# An antibody Fv against a halobacterial output domain protein

The target was a halobacterial output domain-containing protein from Halococcoides cellulosivorans, possibly a single domain of the full protein.

Target sequence: MAPSTAVVETVAYATDRDPTTLDPLYEAIDPDALDRLIRSSADRSAEAVVRFSYLDCTITVRADGTVVVDR

Starting Fv: VH: EVKLEESGGGLVQPGGSMKLSCVASRFPLELLSMNWVRQSPEKGLEWVAQINTEVKGLATHYAESVKGRFTISRDDSKSSVYLQMNNLRAEDTGIYYCTGPNGRNWGQGTLVTVSA VL: DIVMTQAAPSVPVTPGESVSISCRSSKSLLDSNGYTKLYWFLQRPGQSPQLLIYRVSNRASGVPDRFSGSGSGTAFTLRISRVEAEDVGVYYCMQTLEFPYTFGAGTKLELK

Folding the sequences together gives this model.
Amino acid sequence: MAPSTAVVETVAYATDRDPTTLDPLYEAIDPDALDRLIRSSADRSAEAVVRFSYLDCTITVRADGTVVVDR
Amino acid sequence: EVKLEESGGGLVQPGGSMKLSCVASRFPLELLSMNWVRQSPEKGLEWVAQINTEVKGLATHYAESVKGRFTISRDDSKSSVYLQMNNLRAEDTGIYYCTGPNGRNWGQGTLVTVSA
Amino acid sequence: DIVMTQAAPSVPVTPGESVSISCRSSKSLLDSNGYTKLYWFLQRPGQSPQLLIYRVSNRASGVPDRFSGSGSGTAFTLRISRVEAEDVGVYYCMQTLEFPYTFGAGTKLELK
């Protein structure tokens, strides 16, 4: 699963919403650029690569593609 | 959240050139399309230029009033966006802001004064 | 170019009152994906603009719920309930449906 898709799905789950009804991720960041950045991460470790706000959540995407959502 | 800081403004004569810089911190600039917006008493807020991300081919767009005179560029390795301004006119006077997508983030602005 | 019109250059208000600020666009701001590309900003005295509302009615992070946006097509409203002193400043609408992106002329919120 692409990191950008994982962000949308994780936020949908965390907020109990349908992923197809969420605001588009590209309002915050370029999802294709996010996917490229995570894919090129040399270390695929649990270290945070990106942190941003989306739908009143704080989103952290790690080098291994793991997504953490804080409300 | 990305922090944006503009620099490079100042006083310049008509016909002169100036290059503005915008440094991003706290966030990978390569994830953002970036814009310059200027503000003056006569025209209010006016969008000037956009540069898209590398994955979108670094596509650029300009307001008609600046086409051919201004060039937006980016260097993601330096976390920076630039605006090269040539053949400056009095109507280019204003505070120049760099902004994230859809005005999501704004720097503090840098003042450009074009005066004979 | 899409013209954004804010008919009122200023709106006086007493703290605790509610106010509405209007914005109209010269064409519909609805895109082909069903999103309406209308944004609201506040510029407080001596500060840069900041995003308040994205895509008509969605509050940006950290924006109090006394701010709300509404509208569709070509007519939009920003409502501020229970105005506080910190709400003083100039409110701008902006469209990003098509280039060039364009702003309204601004509406200054002033305390009486």
């Amino acid at each position: 699963m692409a990191p950008s898709t994982a962000v949308v799905e994780t936020v949908a789950y965390a907020t109990d919403r349908d992923p197809t009804t969420l605001d588009p991720l590209y309002e915050a960041i370029d999802p294709d650029a996010l996917d490229r950045l995570i894919r090129s991460s040399a270390d695929r470790s649990a270290e945070a690569v990106v942190r941003f706000s989306y739908l009143d959540c704080t989103i952290t995407v790690r080098a291994d593609g793991t997504v953490v959502v804080d409300r | 959240e990305v922090k944006l800081e503009e620099s490079g403004g100042g006083l310049v004569q008509p016909g002169g050139s100036m290059k503005l810089s915008c440094v991003a911190s706290r966030f990978p600039l390569e994830l953002l399309s970036m814009n310059w917006v200027r503000q003056s008493p006569e025209k209010g807020l006016e969008w000037v230029a956009q540069i898209n991300t590398e994955v979108k081919g670094l596509a650029t767009h300009y307001a008609e009033s600046v086409k051919g005179r201004f060039t937006i560029s980016r260097d993601d390795s330096k976390s920076s966006v630039y605006l090269q301004m040539n053949n400056l006119r009095a109507e280019d006077t204003g505070i120049y802001y760099c902004t994230g997508p859809n005005g999501r983030n704004w720097g503090q602005g840098t003042l450009v004064t074009v005066s004979a | 170019d899409i013209v954004m019109t804010q008919a009122a250059p200023s709106v006086p208000v007493t703290p605790g009152e509610s106010v509405s600020i209007s914005c109209r666009s010269s064409k519909s701001l609805l895109d082909s994906n069903g999103y309406t590309k209308l944004y609201w900003f506040l510029q407080r005295p001596g500060q840069s603009p900041q995003l308040l509302i994205y895509r008509v009615s969605n509050r940006a992070s950290g924006v109090p719920d006394r701010f709300s946006g509404s509208g569709s097509g070509t007519a939009f409203t920003l409502r501020i309930s229970r105005v506080e002193a910190e709400d003083v400043g100039v409110y701008y609408c902006m469209q990003t449906l098509e280039f060039p992106y364009t702003f309204g002329a601004g509406t200054k919120l002033e305390l009486k």

Residues are numbered sequentially along each chain, without an antibody numbering scheme. Binder residues carry the prefix VH or VL, and residues without a prefix belong to the target. All structures and effects on binding described here were computed, not measured.

The site combined an acidic stretch running from Asp23 to Asp32 with a hydrophobic patch formed by Ile29, Ala33, Leu34, Leu37 and the strand residue Val50. In the starting model, CDR-H1 lay against the patch, while CDR-H2 met Asp30, Asp32 and Arg36. CDR-H3 reached Glu27 and Ala28, and VL covered Asp23, Pro24 and Glu27.

## 1. VH R104N

The candidate carrying VH R104N, in CDR-H3, ranked about level with the starting design. VH Arg104 had rested against Ala28 and formed a hydrogen bond with the backbone of Ser53. The shorter asparagine only grazed Glu27 and Ala28. That these contacts could go without evident cost suggests that they contributed little in this setting. The starting design was retained.

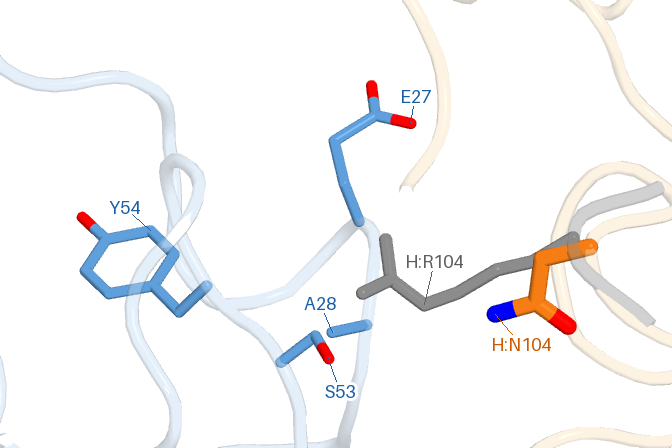
VH R104N near target Glu27, Ala28, Ser53 and Tyr54, with the old side chain in gray, the new one in orange and target residues in blue. Dashes in these pictures mark polar contacts in a single prediction; only those that persist from model to model count as bonds in the text.

## 2. VH K56N

With VH K56N in CDR-H2, the Fv was predicted to bind worse. VH Lys56 had formed salt bridges with Asp30 and Asp32, whereas asparagine kept only a hydrogen bond to Asp30. Elsewhere, VL Tyr39 no longer lay against Glu27. Neighboring carboxylates make a favorable setting for a positive charge, and a short neutral amide was probably a poor replacement. The lysine stayed.

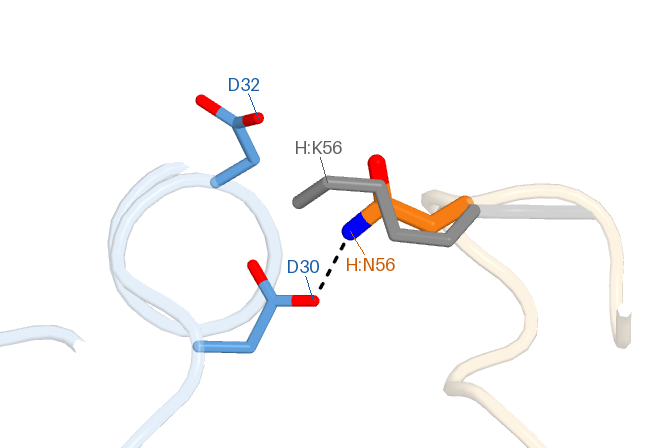
VH K56N beside target Asp30 and Asp32.

## 3. VH L31I + P101Q

Combining VH L31I in CDR-H1 with VH P101Q in CDR-H3 gave a candidate that ranked better. VH Leu31 had sat against Ala33, Leu34, Leu37 and Val50, with a main-chain hydrogen bond to Asp30. Isoleucine preserved all of this and also reached Ile29. VH Pro101 had only brushed Glu27 and Ala28, but glutamine lay against Ile29 and formed hydrogen bonds with the backbone of Tyr26 and Asp30.

Nearby, VH Thr53 gained contact with Ala33, while VH Phe27 lost Ile29, Arg51 and Phe52. Either a closer hydrophobic fit or an amide able to satisfy exposed backbone groups could explain the gain, and their shares could not be separated. Both substitutions were carried forward in what became the best design so far.

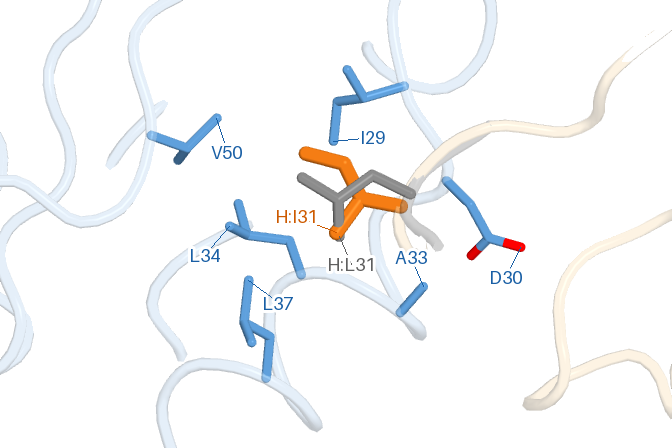
VH L31I among target Ile29, Asp30, Ala33, Leu34, Leu37 and Val50.

## 4. VL N33V + Y35I

The CDR-L1 pair VL N33V + Y35I ranked worse than the best design so far. VL Asn33 had made glancing contact with Tyr26, and valine found no steady partner. Isoleucine at VL position 35 still touched Pro24, as tyrosine had, but VL Arg55 lost its salt bridge with Glu27. Proline rings stack well against aromatic faces, so an aliphatic replacement may have made a poorer contact, although either substitution could have been responsible. Neither was kept.

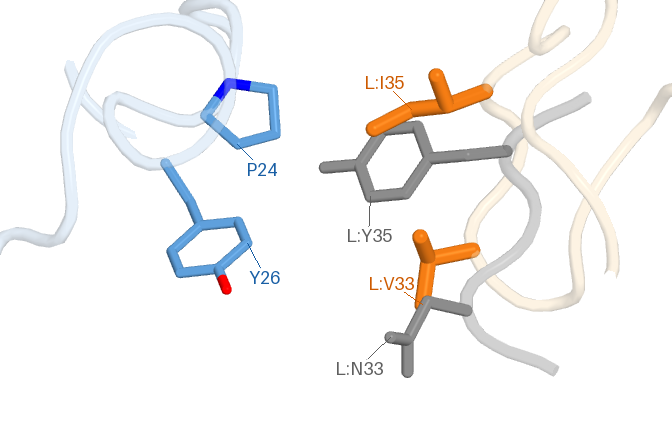
VL N33V + Y35I near target Pro24 and Tyr26.

## 5. VL Y35W

VL Y35W left the ranking essentially unchanged. Tryptophan lay against Pro24 as tyrosine had, while VL Arg55 lost its close fit against Asp23. The result was consistent with either aromatic ring serving the proline, the larger one finding nothing further to grip. Tyrosine remained in place.

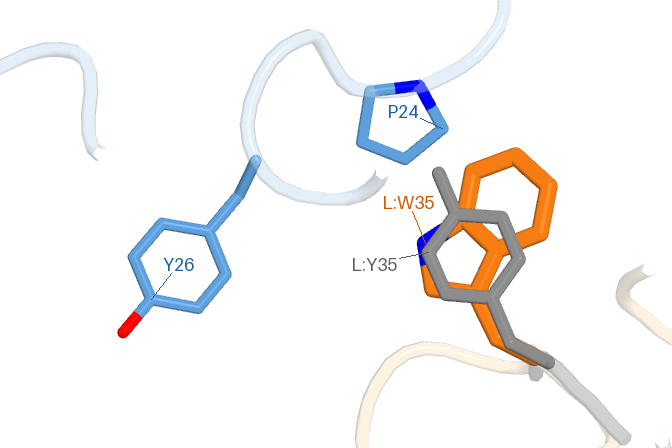
VL Y35W near target Pro24 and Tyr26.

## 6. VH P28I + I31L

The candidate with VH P28I + I31L, the latter restoring the original leucine in CDR-H1, was predicted to bind far worse. VH Pro28 had touched Leu37 and Val50, but isoleucine there reached only Val50. Leucine at VH position 31 also lost Leu37, while keeping its other contacts. VH Phe27 came away from Val50, and VH Gln101 lost both Ile29 and its hydrogen bond to the Asp30 backbone.

New contacts did not compensate: a salt bridge from VH Arg104 to Glu27, VL Tyr35 against Tyr26, and a hydrogen bond from VL Ser61 to Asp56. Since leucine had reached Leu37 in the starting design, removing the rigid proline may have altered how the loop sat on the patch. Neither substitution was isolated, and both were discarded.

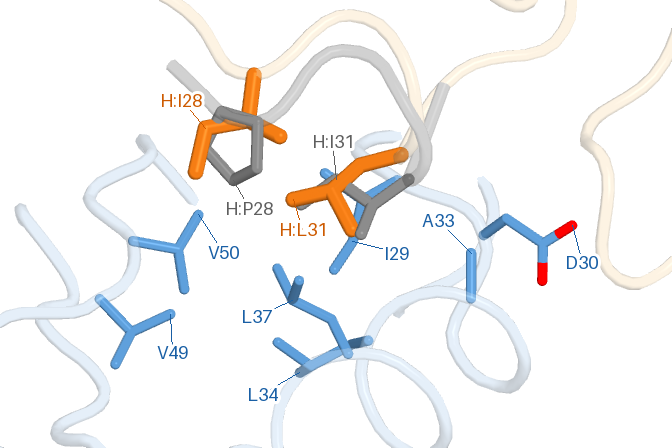
VH P28I + I31L beside target Ile29, Asp30, Ala33, Leu34, Leu37, Val49 and Val50.

## 7. VH V55K

Introducing VH V55K into CDR-H2 produced a candidate that ranked worse. Lysine touched Asp32, Ala33 and Arg36, just as valine had, but formed no salt bridge with the aspartate. Its neighbor VH Glu54 no longer nestled against Arg36. A positive charge beside that arginine may have been unfavorable, and compact valine probably suited the helix surface better. Valine was retained.

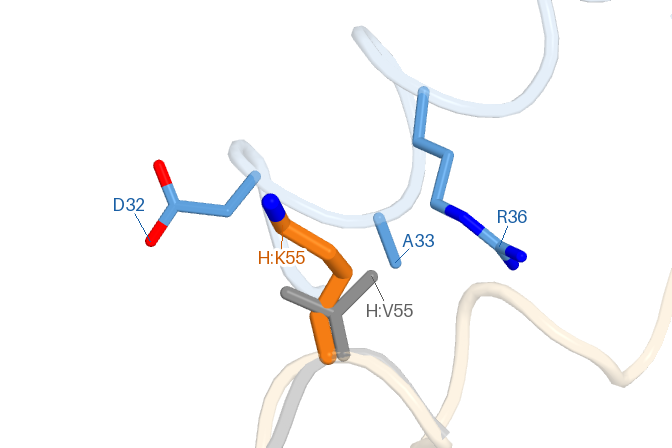
VH V55K against target Asp32, Ala33 and Arg36.

## 8. VH F27K

VH F27K, in CDR-H1, was predicted to bind worse than the best design so far. The phenylalanine had covered Val50, whereas lysine lay against Phe52. VH Ile31 lost Leu37, and hydrogen bonds disappeared between VH Gln101 and the Asp30 backbone and between VH Asn102 and Glu27. VL Tyr35 gained Tyr26 and VL Ser61 bonded to Asp56. A charged, flexible side chain at the edge of the hydrophobic patch seems to have unsettled the surrounding interface, and the substitution was dropped.

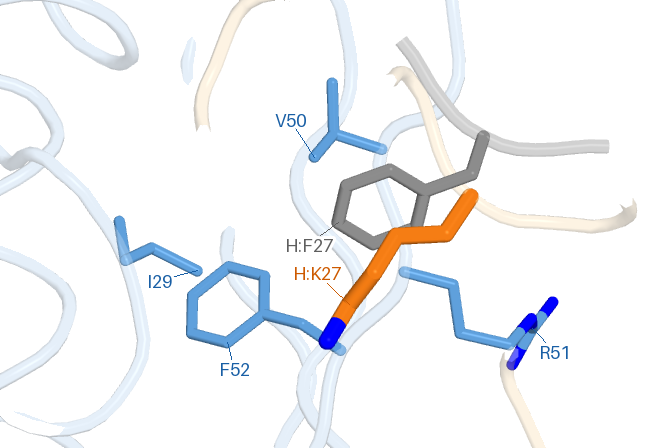
VH F27K near target Ile29, Val50, Arg51 and Phe52.

## 9. VL Y35V

On its own, VL Y35V ranked worse. Valine gave up the tyrosine's contact with Pro24 and merely skimmed Tyr26, although elsewhere VH Phe27 regained Phe52. Taken with the tolerated tryptophan and the poorer isoleucine-containing pair, this suggested that Pro24 was best covered by a broad aromatic side chain. The tyrosine was kept.

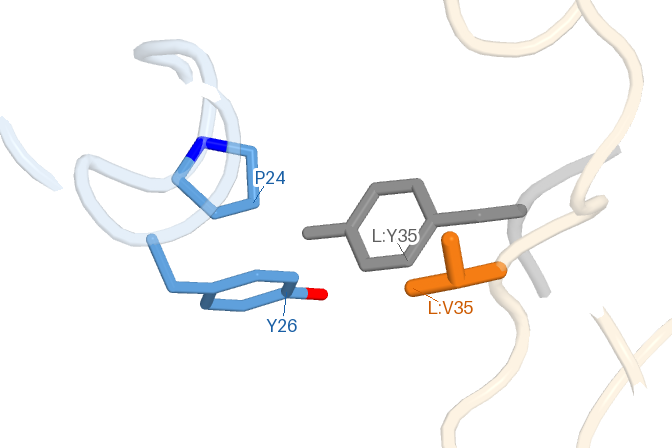
VL Y35V near target Pro24 and Tyr26.

## 10. VH E30Y

The CDR-H1 substitution VH E30Y gave an Fv predicted to bind worse. VH Glu30 had touched only Leu37, while tyrosine spread over Ala33, Arg36 and Leu37 and formed a hydrogen bond with Arg36. VH Gln101 also gained a bond to the Ile29 backbone. However, VH Glu54 lost its hold on Arg36, including the salt bridge. The ring may have displaced a more valuable charge pair, while also removing a negative charge near the arginine. Glutamate stayed.

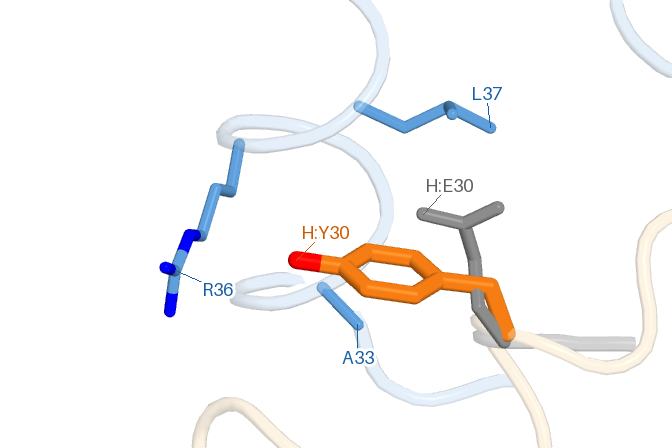
VH E30Y beside target Ala33, Arg36 and Leu37.

## 11. VL R55Y

With VL R55Y in CDR-L2, the candidate was predicted to bind better. VL Arg55 had lain against Asp23 and Glu27 and formed salt bridges with them. Tyrosine gave up that pairing and settled against Pro24 and Glu27, while VH Gln101 lost its hydrogen bond to the Asp30 backbone.

The contacts alone did not explain the gain. Exposed salt bridges can contribute little because they compete with water, and a ring covering the proline and the aliphatic part of Glu27 may have been worth more. This candidate became the best design so far.

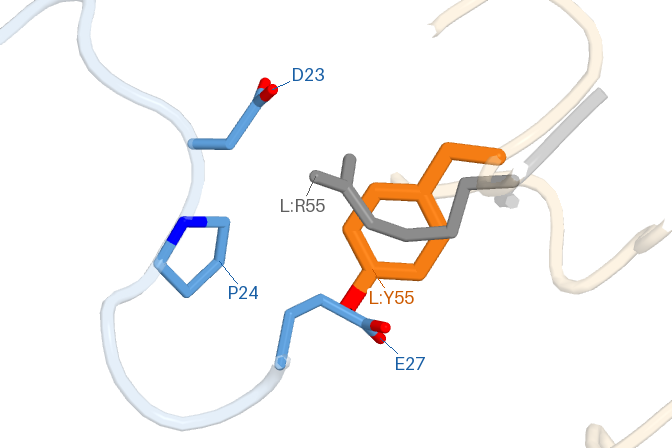
VL R55Y against target Asp23, Pro24 and Glu27.

## 12. VH S33I

VH S33I, in CDR-H1, ranked worse. Serine had scarcely reached Tyr26, and isoleucine made firm contact with it. In addition, VH Ile31 picked up Leu34 again and VH Lys56 fitted against Asp32. No lost contact accounted for the result, though a bulky branched side chain may have crowded the Fv's own loops. Serine was retained.

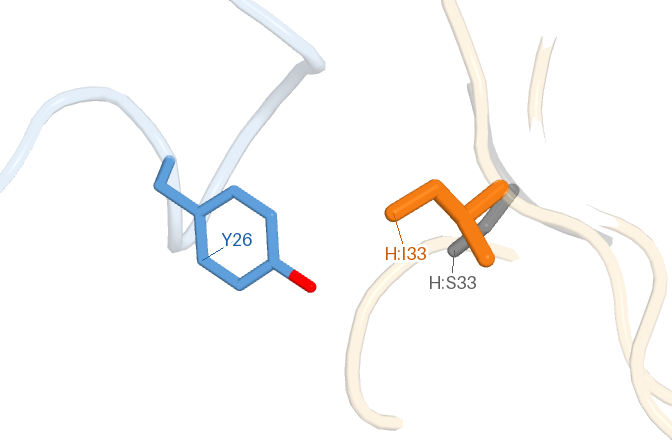
VH S33I beside target Tyr26.

## 13. VH R104L

The candidate bearing VH R104L was predicted to bind worse. In the best design so far, VH Arg104 lay against Glu27 and Ala28, and leucine kept only Ala28. Asparagine had been tolerated here despite making little contact, so polarity may have mattered more than reach beside this acidic surface. The comparison was tentative, because the two substitutions were made in different backgrounds. Arginine remained.

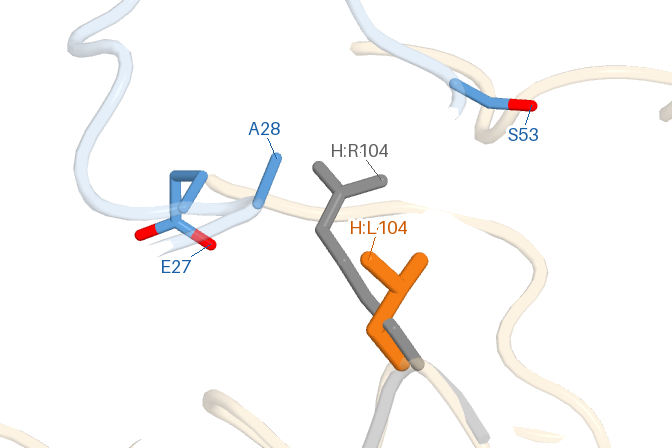
VH R104L near target Glu27, Ala28 and Ser53.

## 14. VL Y39M

Making the substitution VL Y39M in CDR-L1 yielded a design that ranked worse. The tyrosine was only lightly touching Glu27 at this stage, and methionine had no stable contact with the target. So small a change in contacts explained little. The ring may have supported neighboring loops, and its hydroxyl offered Glu27 a hydrogen bond, seen in the starting model, that methionine could not supply. The substitution was not kept.

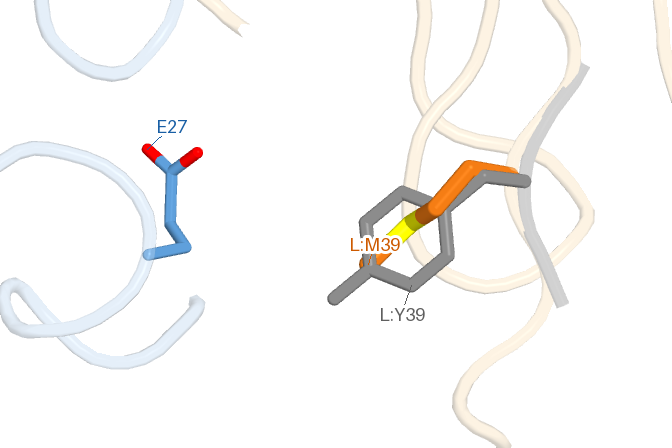
VL Y39M near target Glu27.

## 15. VH N102F

VH N102F, in CDR-H3, ranked better than the best design so far. VH Asn102 had originally formed a hydrogen bond with Glu27, but by now only grazed it and Tyr26. Phenylalanine lay firmly against both, and VH Glu1 regained a hydrogen bond to Ser53. The ring probably buried surface that the small amide had left uncovered, at little cost in polar contacts. The substitution was kept.

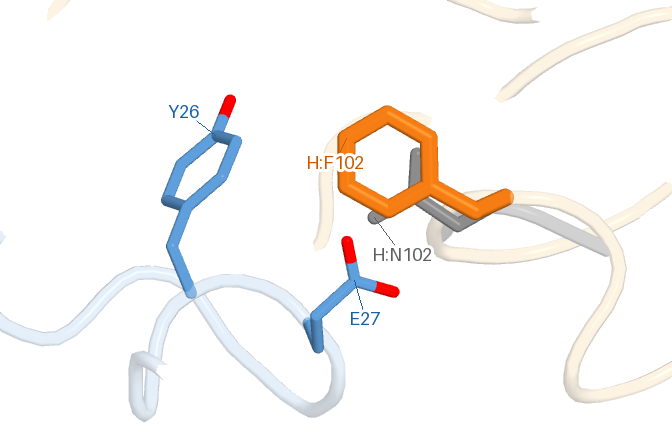
VH N102F against target Tyr26 and Glu27.

## The final design and the preferences of the site

The best design overall carried VH L31I + P101Q + N102F and VL R55Y. It ranked far better than the starting Fv, and its interface was predicted with confidence.

Final Fv: VH: EVKLEESGGGLVQPGGSMKLSCVASRFPLEILSMNWVRQSPEKGLEWVAQINTEVKGLATHYAESVKGRFTISRDDSKSSVYLQMNNLRAEDTGIYYCTGQFGRNWGQGTLVTVSA VL: DIVMTQAAPSVPVTPGESVSISCRSSKSLLDSNGYTKLYWFLQRPGQSPQLLIYYVSNRASGVPDRFSGSGSGTAFTLRISRVEAEDVGVYYCMQTLEFPYTFGAGTKLELK

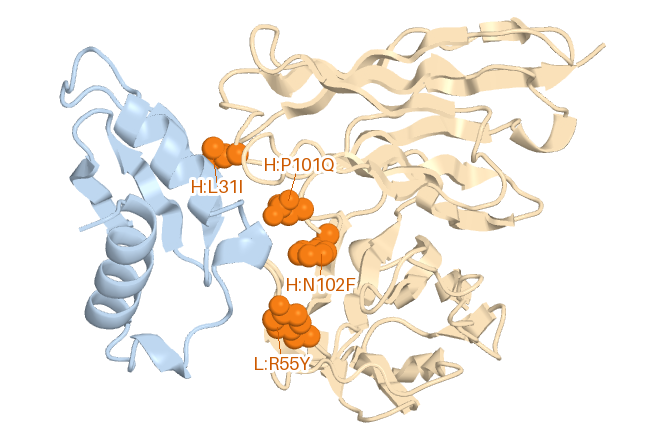
The final complex, with the target in pale blue, the binder in pale orange and the side chains that differ from the start as orange spheres.

At the hydrophobic patch, the predictions favored nonpolar CDR-H1 residues: VH Phe27 on Val50, VH Pro28 on Leu37 and Val50, and VH Ile31 among Ile29, Ala33, Leu37 and Val50. That isoleucine was favored jointly with VH Gln101, whose amide met the Tyr26 backbone. Along the adjoining helix, the predictions favored matched charges, with VH Lys56 at Asp30 and Asp32, VH Glu54 at Arg36, and compact VH Val55 between them.

Around Pro24, Tyr26 and Glu27, the predictions favored aromatic rings at VH position 102 and VL positions 35, 39 and 55, despite the local acidity. In the final model, VL Tyr39 and VL Tyr55 also formed hydrogen bonds with Glu27. A polar side chain appeared preferable at VH position 104, and a small one at VH position 33.

The predictions argued against lysine at VH positions 27 and 55, loss of the charge at VH position 56, aliphatic replacements for the VL tyrosines, and disturbance of the CDR-H1 fit against Leu37. Added bulk was also disfavored at VH positions 30 and 33, even though it increased contact with the target.